The target was plasmid maintenance system killer protein, the toxin of a bacterial toxin–antitoxin pair. Its site was a largely helical surface, bordered by loops and rich in charged side chains, and the binder was an antibody Fv.

Target sequence: MIASFGDKATRDVFDGTDSKEARSIPKELWRVAHRKLDMLDAARDLMDLRAPPSNHLEKLKGDSAGFWSIRVNEQYRVIFRFANGNADEVRIVDYH

Starting design: VH: QVQLQESGPGLVKPSQTLSLTCSFSGFSIDEGYQLNGWIRQPSGKGLEWLAYIDSYDQKTYNPSLKSRLTISKDTSKNQVSLKITSVTAADTAVYFCAREDSTGIAYWGQGTLVTVSS VL: DIQMTQSTSSLSASVGDRVTITCRASQRVAFWLAWYQQKPGKAVKLLIYYASKLKSGVPSRFSGSGSGTDYTLTISSLQQEDFATYFCQQSKKNPPTFGQGTKLEIK

Predicted complex (target, then binder):
């Protein structure tokens, strides 16, 4: 389950709050981003996120070490820490 | 112009398998992250979502019906199909194919009636 | 599952009336709420998404409001073509679920 968010924008998209922060994420992505966040909230094990394959579950390296990512689209990802059935510091991020 | 057209048997006997096909035109079912699937409406009743399939062949089903449902796609024909096994009178409904985009279920077929009767 | 309830199954009104149709969710759905219009023999039409956003091509007399669990579709001045059945639908949690519908009839 999601235990914490890394920013207000991600929390507001998940909660369905139309805020200034939520609008930093393109509205056409809100529905697909919400599906990914809901999937993350329902996950009990990190391996649950390997399906669907379009998630491209990936362990991040470098400055983001300790984080995992799943894709929203070609440009955006959800990044998070995962331990003991909980996702922490969950953020929707712009990756090129 | 996007069009969705259902094709179904009209009448099915109890315990048989109901097969439905939706033909899409004006849009490829193999593009994007949009969802294509099926919604039904028993006579005089509300709408019930059945299943979605995406362009990556990922499938989601209504949990109350999951054991009897199979959704599939045929990309070469631009078609999405649904099978419902072991049908009963409770499966009598109008069946809609549907496509969800970023706004919601923006595209619906006109529906096809399937009656389950001896 | 999130249950969607439209307490009024049928509503009578006249052309020109202001009509309000309500929808209640069994748990919080925030803006993950849509309204649909159904007429016999026609494809279902999306009217409102994100609780209050008007779908392109839908007349501005339609509006949606509400948050949390209680939602309203309003038609500010009813037209002849607006006599139909209206459904709310949540997309907060799978499975997506619909209200039972409110049939809007000519008084």
């Amino acid at each position: 389950m999601i235990a914490s968010f890394g920013d207000k924008a991600t929390r507001d998209v998940f909660d369905g709050t139309d805020s200034k922060e939520a609008r930093s994420i393109p509205k056409e992505l809100w529905r697909v981003a919400h599906r990914k966040l809901d999937m993350l909230d329902a996950a009990r094990d990190l391996m649950d996120l390997r399906a669907p394959p379009s998630n491209h579950l990936e362990k991040l390296k470098g400055d983001s070490a300790g984080f995992w990512s799943i894709r929203v689209n070609e440009q955006y990802r959800v990044i998070f820490r995962f331990a003991n059935g909980n996702a922490d510091e969950v953020r929707i991020v712009d990756y090129h | 112009q996007v069009q969705l057209q259902e094709s179904g048997p009209g009448l099915v006997k109890p315990s048989q398998t109901l097969s439905l096909t939706c033909s899409f035109s004006g849009f490829s079912i193999d593009e994007g992250y949009q969802l294509n699937g099926w919604i039904r409406q028993p006579s005089g009743k509300g709408l019930e979502w059945l299943a979605y399939i995406d362009s990556y062949d990922q499938k989601t089903y209504n949990p109350s019906l999951k054991s009897r449902l199979t959704i599939s796609k045929d990309t070469s024909k631009n078609q999405v199909s649904l099978k419902i096994t072991s049908v009963t009178a409770a499966d009598t409904a109008v069946y809609f194919c549907a496509r969800e985009d970023s706004t919601g279920i923006a595209y619906w077929g006109q529906g096809t009636l399937v009656t389950v009767s001896s | 599952d999130i249950q969607m309830t439209q307490s009024t199954s049928s509503l009578s009104a006249s052309v020109g009336d202001r009509v309000t149709i309500t929808c209640r969710a069994s748990q919080r759905v925030a803006f993950w709420l849509a309204w649909y219009q159904q007429k016999p023999g026609k494809a279902v039409k999306l009217l409102i998404y994100y609780a209050s956003k008007l779908k392109s091509g839908v007349p501005s007399r339609f509006s949606g409001s509400g948050s949390g669990t209680d939602y309203t579709l309003t038609i500010s001045s009813l037209q002849q073509e607006d006599f139909a059945t209206y459904f709310c639908q949540q997309s907060k949690k799978n499975p997506p679920t619909f209200g039972q519908g409110t049939k809007l009839e000519i008084k």

All structures and effects on binding below were computed predictions, presumably reasonable but never measured. Residues are numbered sequentially along each chain, without an antibody numbering scheme.

## Round 1

Heavy-chain Glu100Asp shortened a residue that salt-bridged target Arg35 and lay against Arg31. Light-chain Trp32Ser removed a ring touching target Gly16, Trp30, Arg31 and His34. The predicted verdict was greatly reduced binding relative to the start. No reliable pose emerged, perhaps because aspartate fell short of its partner or serine left a cavity.

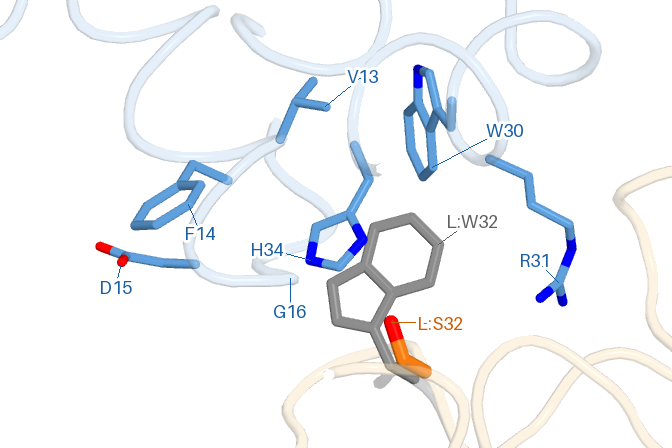
Light-chain Trp32Ser, overlaid on the earlier pose near target Gly16, Trp30, Arg31 and His34, with the old side chain gray, the new orange and target residues blue. Each close-up shows one of several predicted models, with close polar atoms joined by dashes; a bond that most other predictions lack is treated as absent in the text.

## Round 2

Heavy-chain Tyr56Phe took the hydroxyl from a ring against target Ser54, and heavy-chain Glu100Ser removed the charge facing target Arg35. The pair hurt computed binding severely and could not be placed with confidence. Two poor variants now implicated heavy-chain Glu100, although neither isolated it.

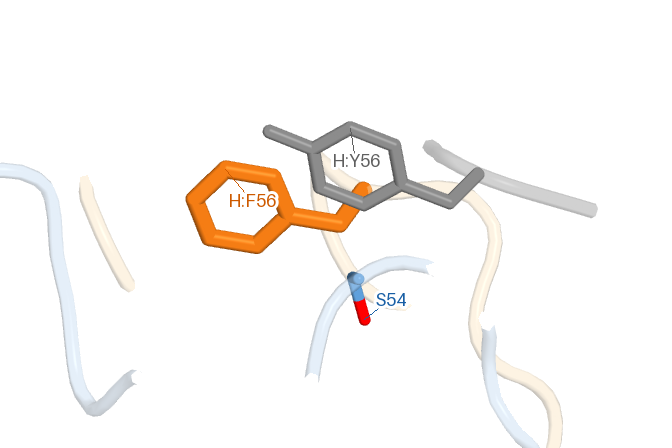
Heavy-chain Tyr56Phe beside target Ser54.

## Round 3

Light-chain Tyr50Leu replaced a residue that hydrogen-bonded to the target Lys27 backbone and rested on Trp30. It produced essentially unaltered predicted binding and was not kept. Leucine made no consistent contact. Target Arg31 lost a hydrogen bond from the heavy-chain Ser102 backbone but gained a salt bridge with heavy-chain Glu100, which may have compensated.

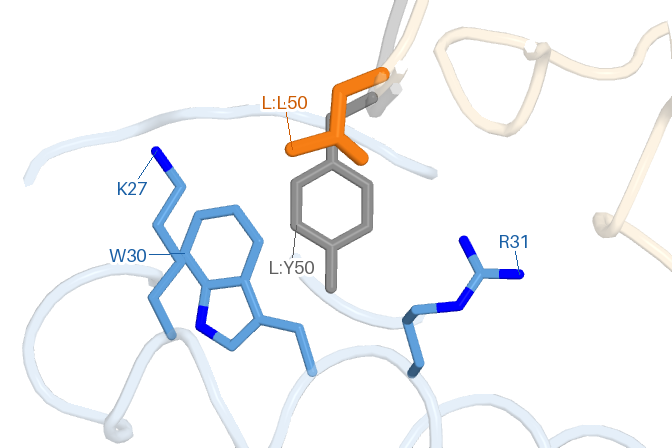
Light-chain Tyr50Leu near target Lys27, Trp30 and Arg31.

## Round 4

Heavy-chain Tyr33Trp enlarged a ring that grazed target Glu28, Leu29, Val32 and Arg35, while light-chain Tyr50Val removed the ring at target Lys27 and Trp30. The modelled verdict was sharply reduced binding, with no dependable pose. Since leucine had been tolerated at light-chain position 50, crowding by tryptophan was plausible, but valine could also have been responsible.

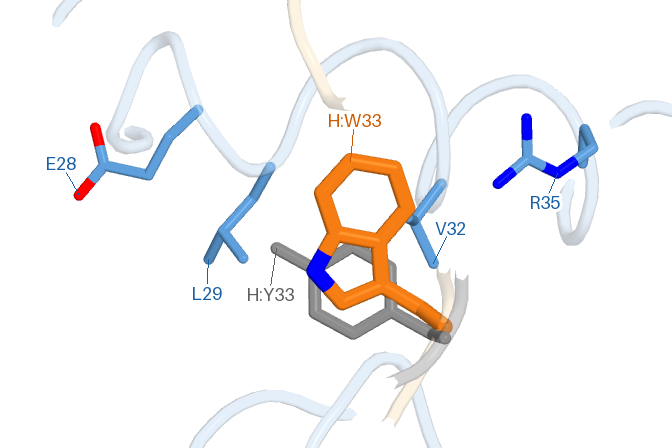
Heavy-chain Tyr33Trp near target Glu28, Leu29, Val32 and Arg35.

## Round 5

Heavy-chain Leu35Ile moved the branch point of a side chain against target Arg35. Light-chain Lys93Asp reversed a charge paired with target Asp38 and Asp41. Together they badly hurt predicted binding and left the pose uncertain. Repulsion between carboxylates was a likely contributor.

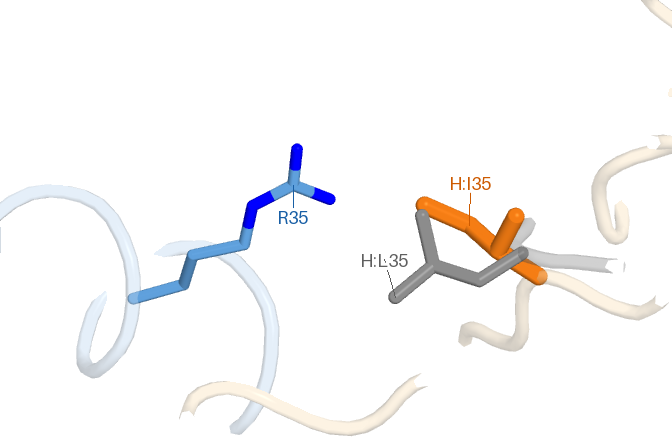
Heavy-chain Leu35Ile beside target Arg35.

## Round 6

Heavy-chain Tyr33His shrank the ring that skimmed target Val32 and Arg35, and light-chain Lys53Ser removed a positive charge near target Lys27. These edits produced tighter predicted binding, and the variant became the best design so far.

Histidine packed against target Val32 and Asn73 and hydrogen-bonded through its backbone to Arg35. Serine hydrogen-bonded to target Lys27, against which light-chain Tyr50 now also packed, although light-chain Lys93 lost its bridge to target Asp38. Closer fit, relieved repulsion or both could explain the gain.

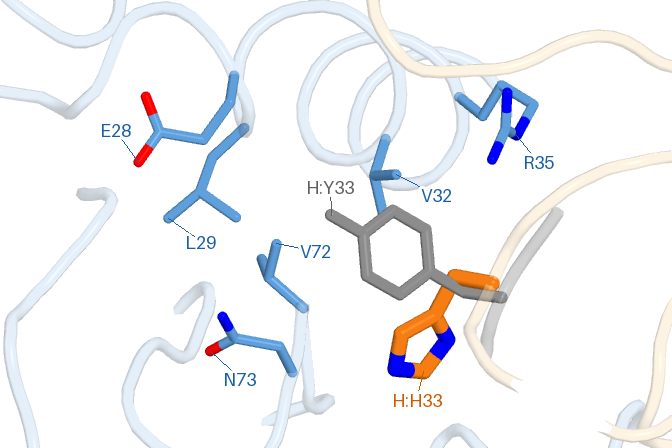
Heavy-chain Tyr33His near target Val32, Arg35 and Asn73.

## Round 7

Light-chain Phe31Leu and Trp32Gln replaced adjacent aromatics. The first covered target Gly16 to Asp18 and Trp30, and the second touched target Gly16, Trp30, Arg31 and His34. The computed verdict was greatly reduced binding. No trustworthy pose remained, suggesting that smaller, flexible side chains could not replace the broad rings.

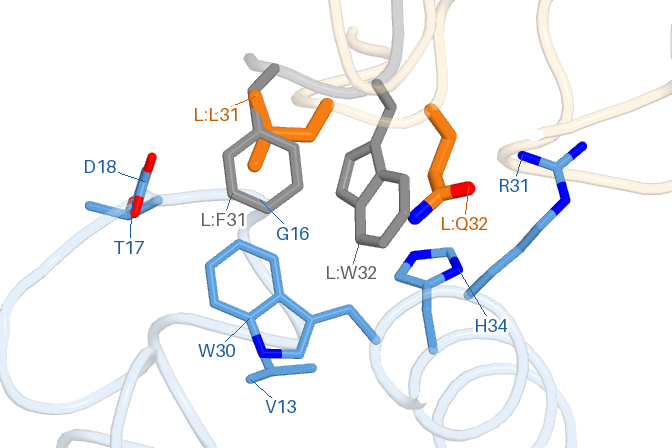
Light-chain Phe31Leu and Trp32Gln near target Gly16, Trp30 and His34.

## Round 8

Light-chain Ser91Asp altered a hydrogen-bond partner of target Arg31, and light-chain Lys92Leu replaced a residue that brushed target His34 and Asp38. The combination hurt modelled binding severely, leaving the complex poorly defined. Aspartate can pair with arginine, but burying its charge may have been costly, as may losing the lysine.

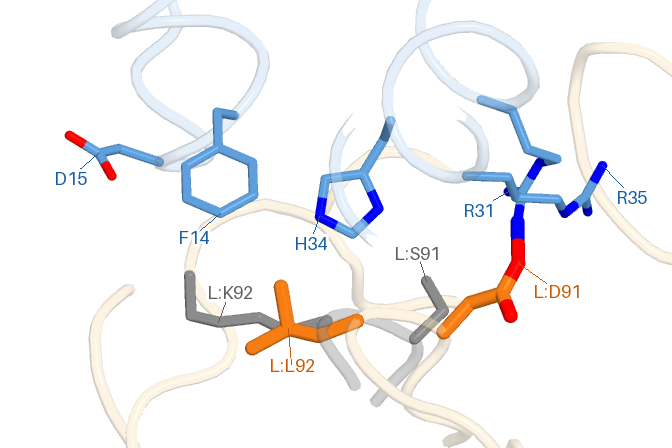
Light-chain Ser91Asp and Lys92Leu near target Phe14, Arg31 and His34.

## Round 9

Heavy-chain Leu35Asn put a polar group where leucine met target Arg35. Light-chain Tyr50His shortened the residue spanning target Lys27 and Trp30. They produced weaker predicted binding. Asparagine scarcely reached target Arg35, and histidine retained only the Trp30 contact. Light-chain Ser53 also released target Lys27, so losing hold of that lysine may have mattered.

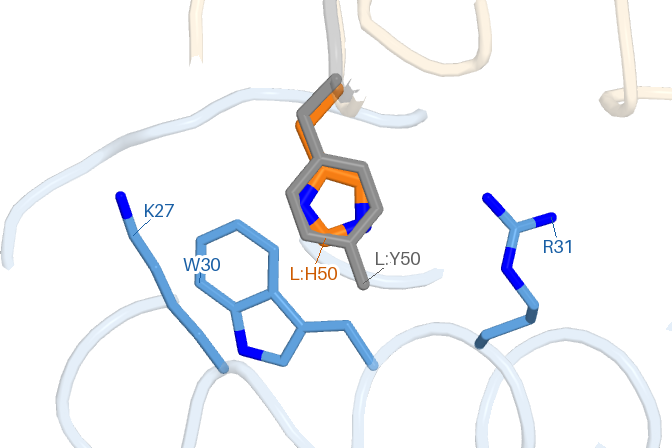
Light-chain Tyr50His near target Lys27, Trp30 and Arg31.

## Round 10

Heavy-chain Ser102Glu and Thr103Glu changed two residues whose backbones hydrogen-bonded to target Arg31; the serine also touched target Glu28. The predicted verdict was reduced binding. Both backbone bonds survived, but the packing on target Glu28 disappeared, possibly because the added negative charge repelled it.

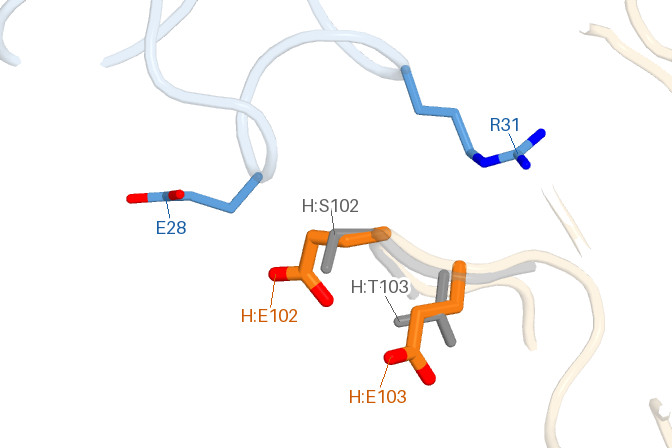
Heavy-chain Ser102Glu and Thr103Glu near target Glu28 and Arg31.

## Round 11

Heavy-chain Gly32Glu added an acidic side chain at a position with no stable target contact. It neither clearly helped nor hurt computed binding and was not carried forward. The glutamate likewise found no lasting partner.

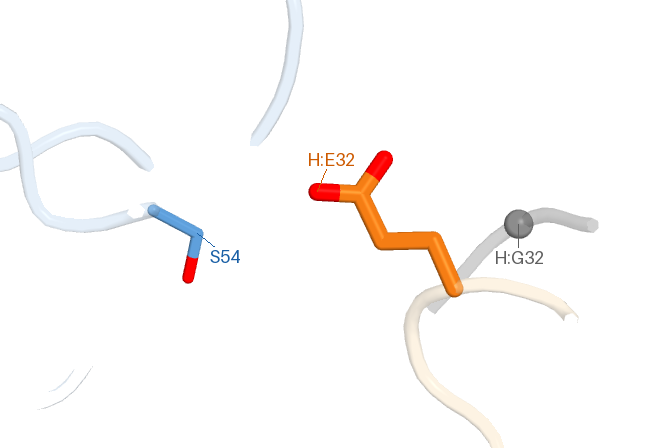
Heavy-chain Gly32Glu with target Ser54.

## Round 12

Light-chain Lys92Phe placed a ring where lysine lightly touched target His34 and Asp38. It produced weaker modelled binding. Phenylalanine packed against target His34 and bonded to it through the backbone, and light-chain Lys93 regained target Asp38. However, hydrogen bonds were lost from heavy-chain His33, heavy-chain Ser102 and light-chain Ser53 to target Arg35, Arg31 and Lys27, respectively. Those losses apparently outweighed the local gain.

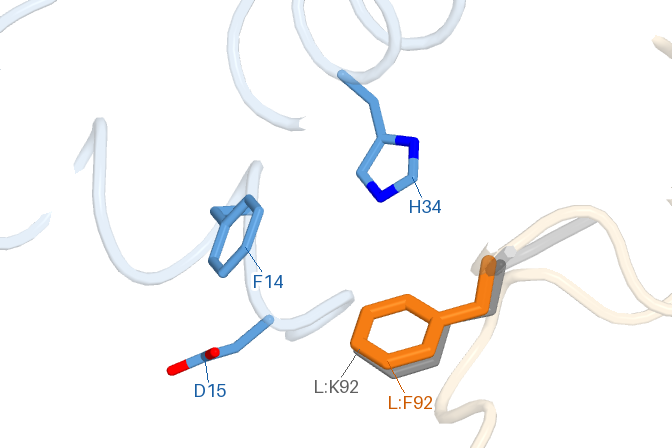
Light-chain Lys92Phe near target Phe14, Asp15 and His34.

## Round 13

Heavy-chain Leu35Asn, at the contact with target Arg35, was paired with heavy-chain Gln58Tyr, at the contact with target Pro52. The predicted verdict was roughly unchanged binding, and neither edit was retained. Tyrosine preserved the proline contact, while asparagine again only grazed the arginine. This pointed to light-chain Tyr50His as the main cost in round 9, unless the new tyrosine masked a loss here.

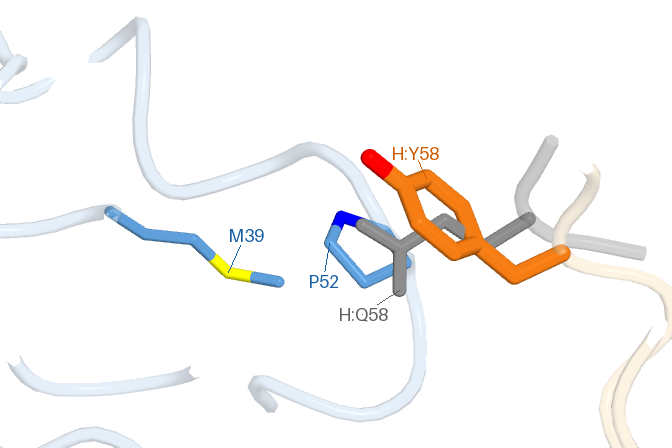
Heavy-chain Gln58Tyr near target Met39 and Pro52.

## Round 14

Light-chain Ala30Gly removed the methyl group from a residue resting on target Gly16. This helped predicted binding greatly, and the variant became the best design so far.

Glycine itself hardly touched the target. Light-chain Trp32, however, exchanged its contact with target Gly16 for packing on Val13 and a hydrogen bond to that residue's backbone. Light-chain Lys92 also bonded to the target Phe14 backbone. Less bulk or greater backbone freedom probably let these neighbours settle more favorably.

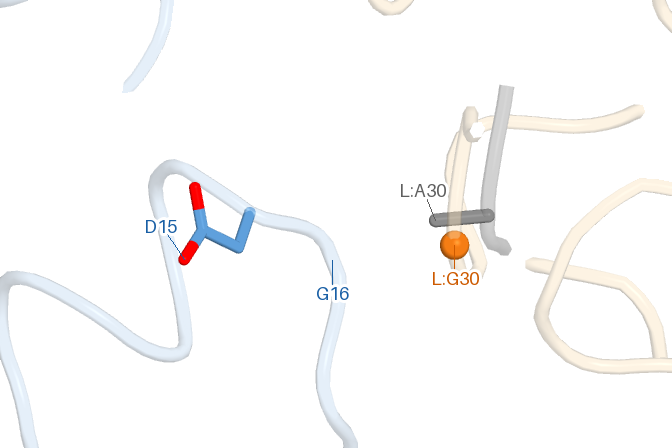
Light-chain Ala30Gly beside target Asp15 and Gly16.

## Round 15

Heavy-chain Tyr56Ser removed the ring on target Ser54, and heavy-chain Asp101Gly removed an acid in marginal contact with target Arg31. The pair produced weaker computed binding. Serine hydrogen-bonded to target Ser54, and the glycine backbone to target Arg31, but heavy-chain Thr103 lost its bond to that arginine. Lost packing, lost charge or a looser loop could have been the cause.

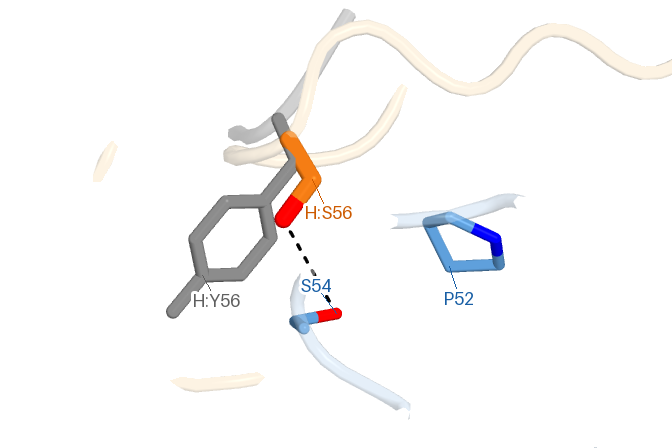
Heavy-chain Tyr56Ser near target Pro52 and Ser54.

## Round 16

Light-chain Phe31His changed the residue that covered target Gly16 to Asp18 and Trp30 and paired backbones with Gly16. The modelled verdict was greatly reduced binding. Histidine packed only on target Gly16, and its backbone bond shifted to Asp15. Light-chain Trp32 lost its packing on target Val13, and light-chain Tyr50 its bond to target Lys27. This patch seemed to need a large, nonpolar ring.

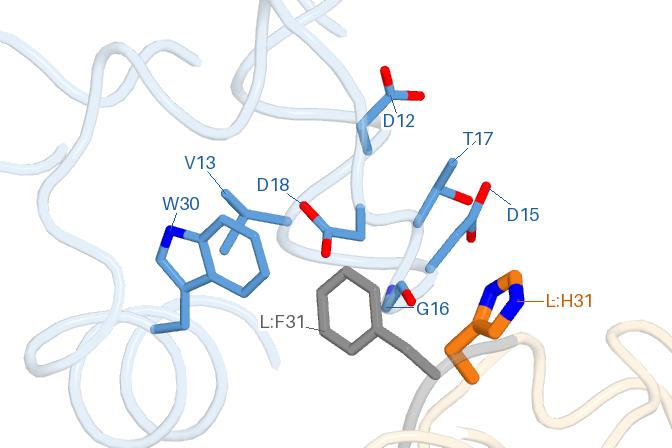
Light-chain Phe31His near target Asp15 to Asp18 and Trp30.

## Round 17

Heavy-chain Gly32Glu, at a position still lacking a steady partner, was combined with heavy-chain Tyr56Asp, which replaced the ring on target Ser54. The pair helped predicted binding, and both edits were kept.

Glutamate now salt-bridged target Arg71, while aspartate packed on target Pro52 and hydrogen-bonded to Ser54. Heavy-chain His33 gained a bond to the target Val72 backbone. Because the glutamate alone had been neutral in round 11, the smaller aspartate may have let it reach the arginine, although neither edit was isolated on this background.

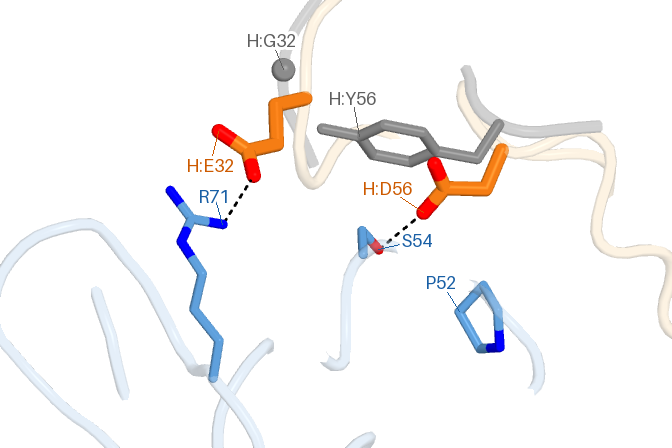
Heavy-chain Tyr56Asp and Gly32Glu near target Pro52, Ser54 and Arg71.

## Final design and target preferences

The round 17 variant was the best overall, with far better predicted binding than the start. It carried heavy-chain Gly32Glu, Tyr33His and Tyr56Asp, and light-chain Ala30Gly and Lys53Ser.

Final design: VH: QVQLQESGPGLVKPSQTLSLTCSFSGFSIDEEHQLNGWIRQPSGKGLEWLAYIDSDDQKTYNPSLKSRLTISKDTSKNQVSLKITSVTAADTAVYFCAREDSTGIAYWGQGTLVTVSS VL: DIQMTQSTSSLSASVGDRVTITCRASQRVGFWLAWYQQKPGKAVKLLIYYASSLKSGVPSRFSGSGSGTDYTLTISSLQQEDFATYFCQQSKKNPPTFGQGTKLEIK

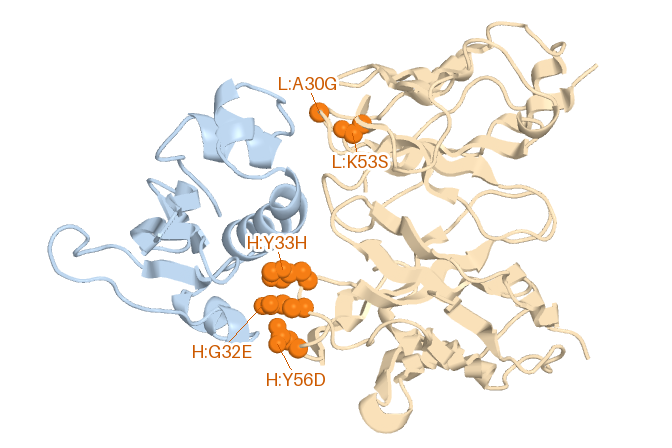
The final complex, with the target pale blue, the binder pale orange and side chains differing from the start as orange spheres.

The predictions favored aromatic light-chain Phe31 and Trp32 against the target's Gly16 loop and Trp30 helix, with glycine beside them at light-chain position 30. Single edits supported the phenylalanine and glycine most directly. They also favored polar partners for the target's basic residues: heavy-chain Glu100 for Arg35, heavy-chain Glu32 for Arg71, light-chain Tyr50 and Ser53 for Lys27, and light-chain Ser91 with the heavy-chain Ser102 and Thr103 backbones for Arg31. Compact, polar heavy-chain His33 and Asp56 suited target Val32 and Ser54, respectively. These polar preferences rested mainly on paired edits, and light-chain position 50 also tolerated leucine.

The predictions argued against histidine at light-chain position 31 and phenylalanine at light-chain position 92. Less certainly, they disfavored shortening heavy-chain Glu100, shrinking light-chain Trp32, enlarging heavy-chain position 33, and placing like charges near target Lys27, Glu28, Asp38 or Asp41.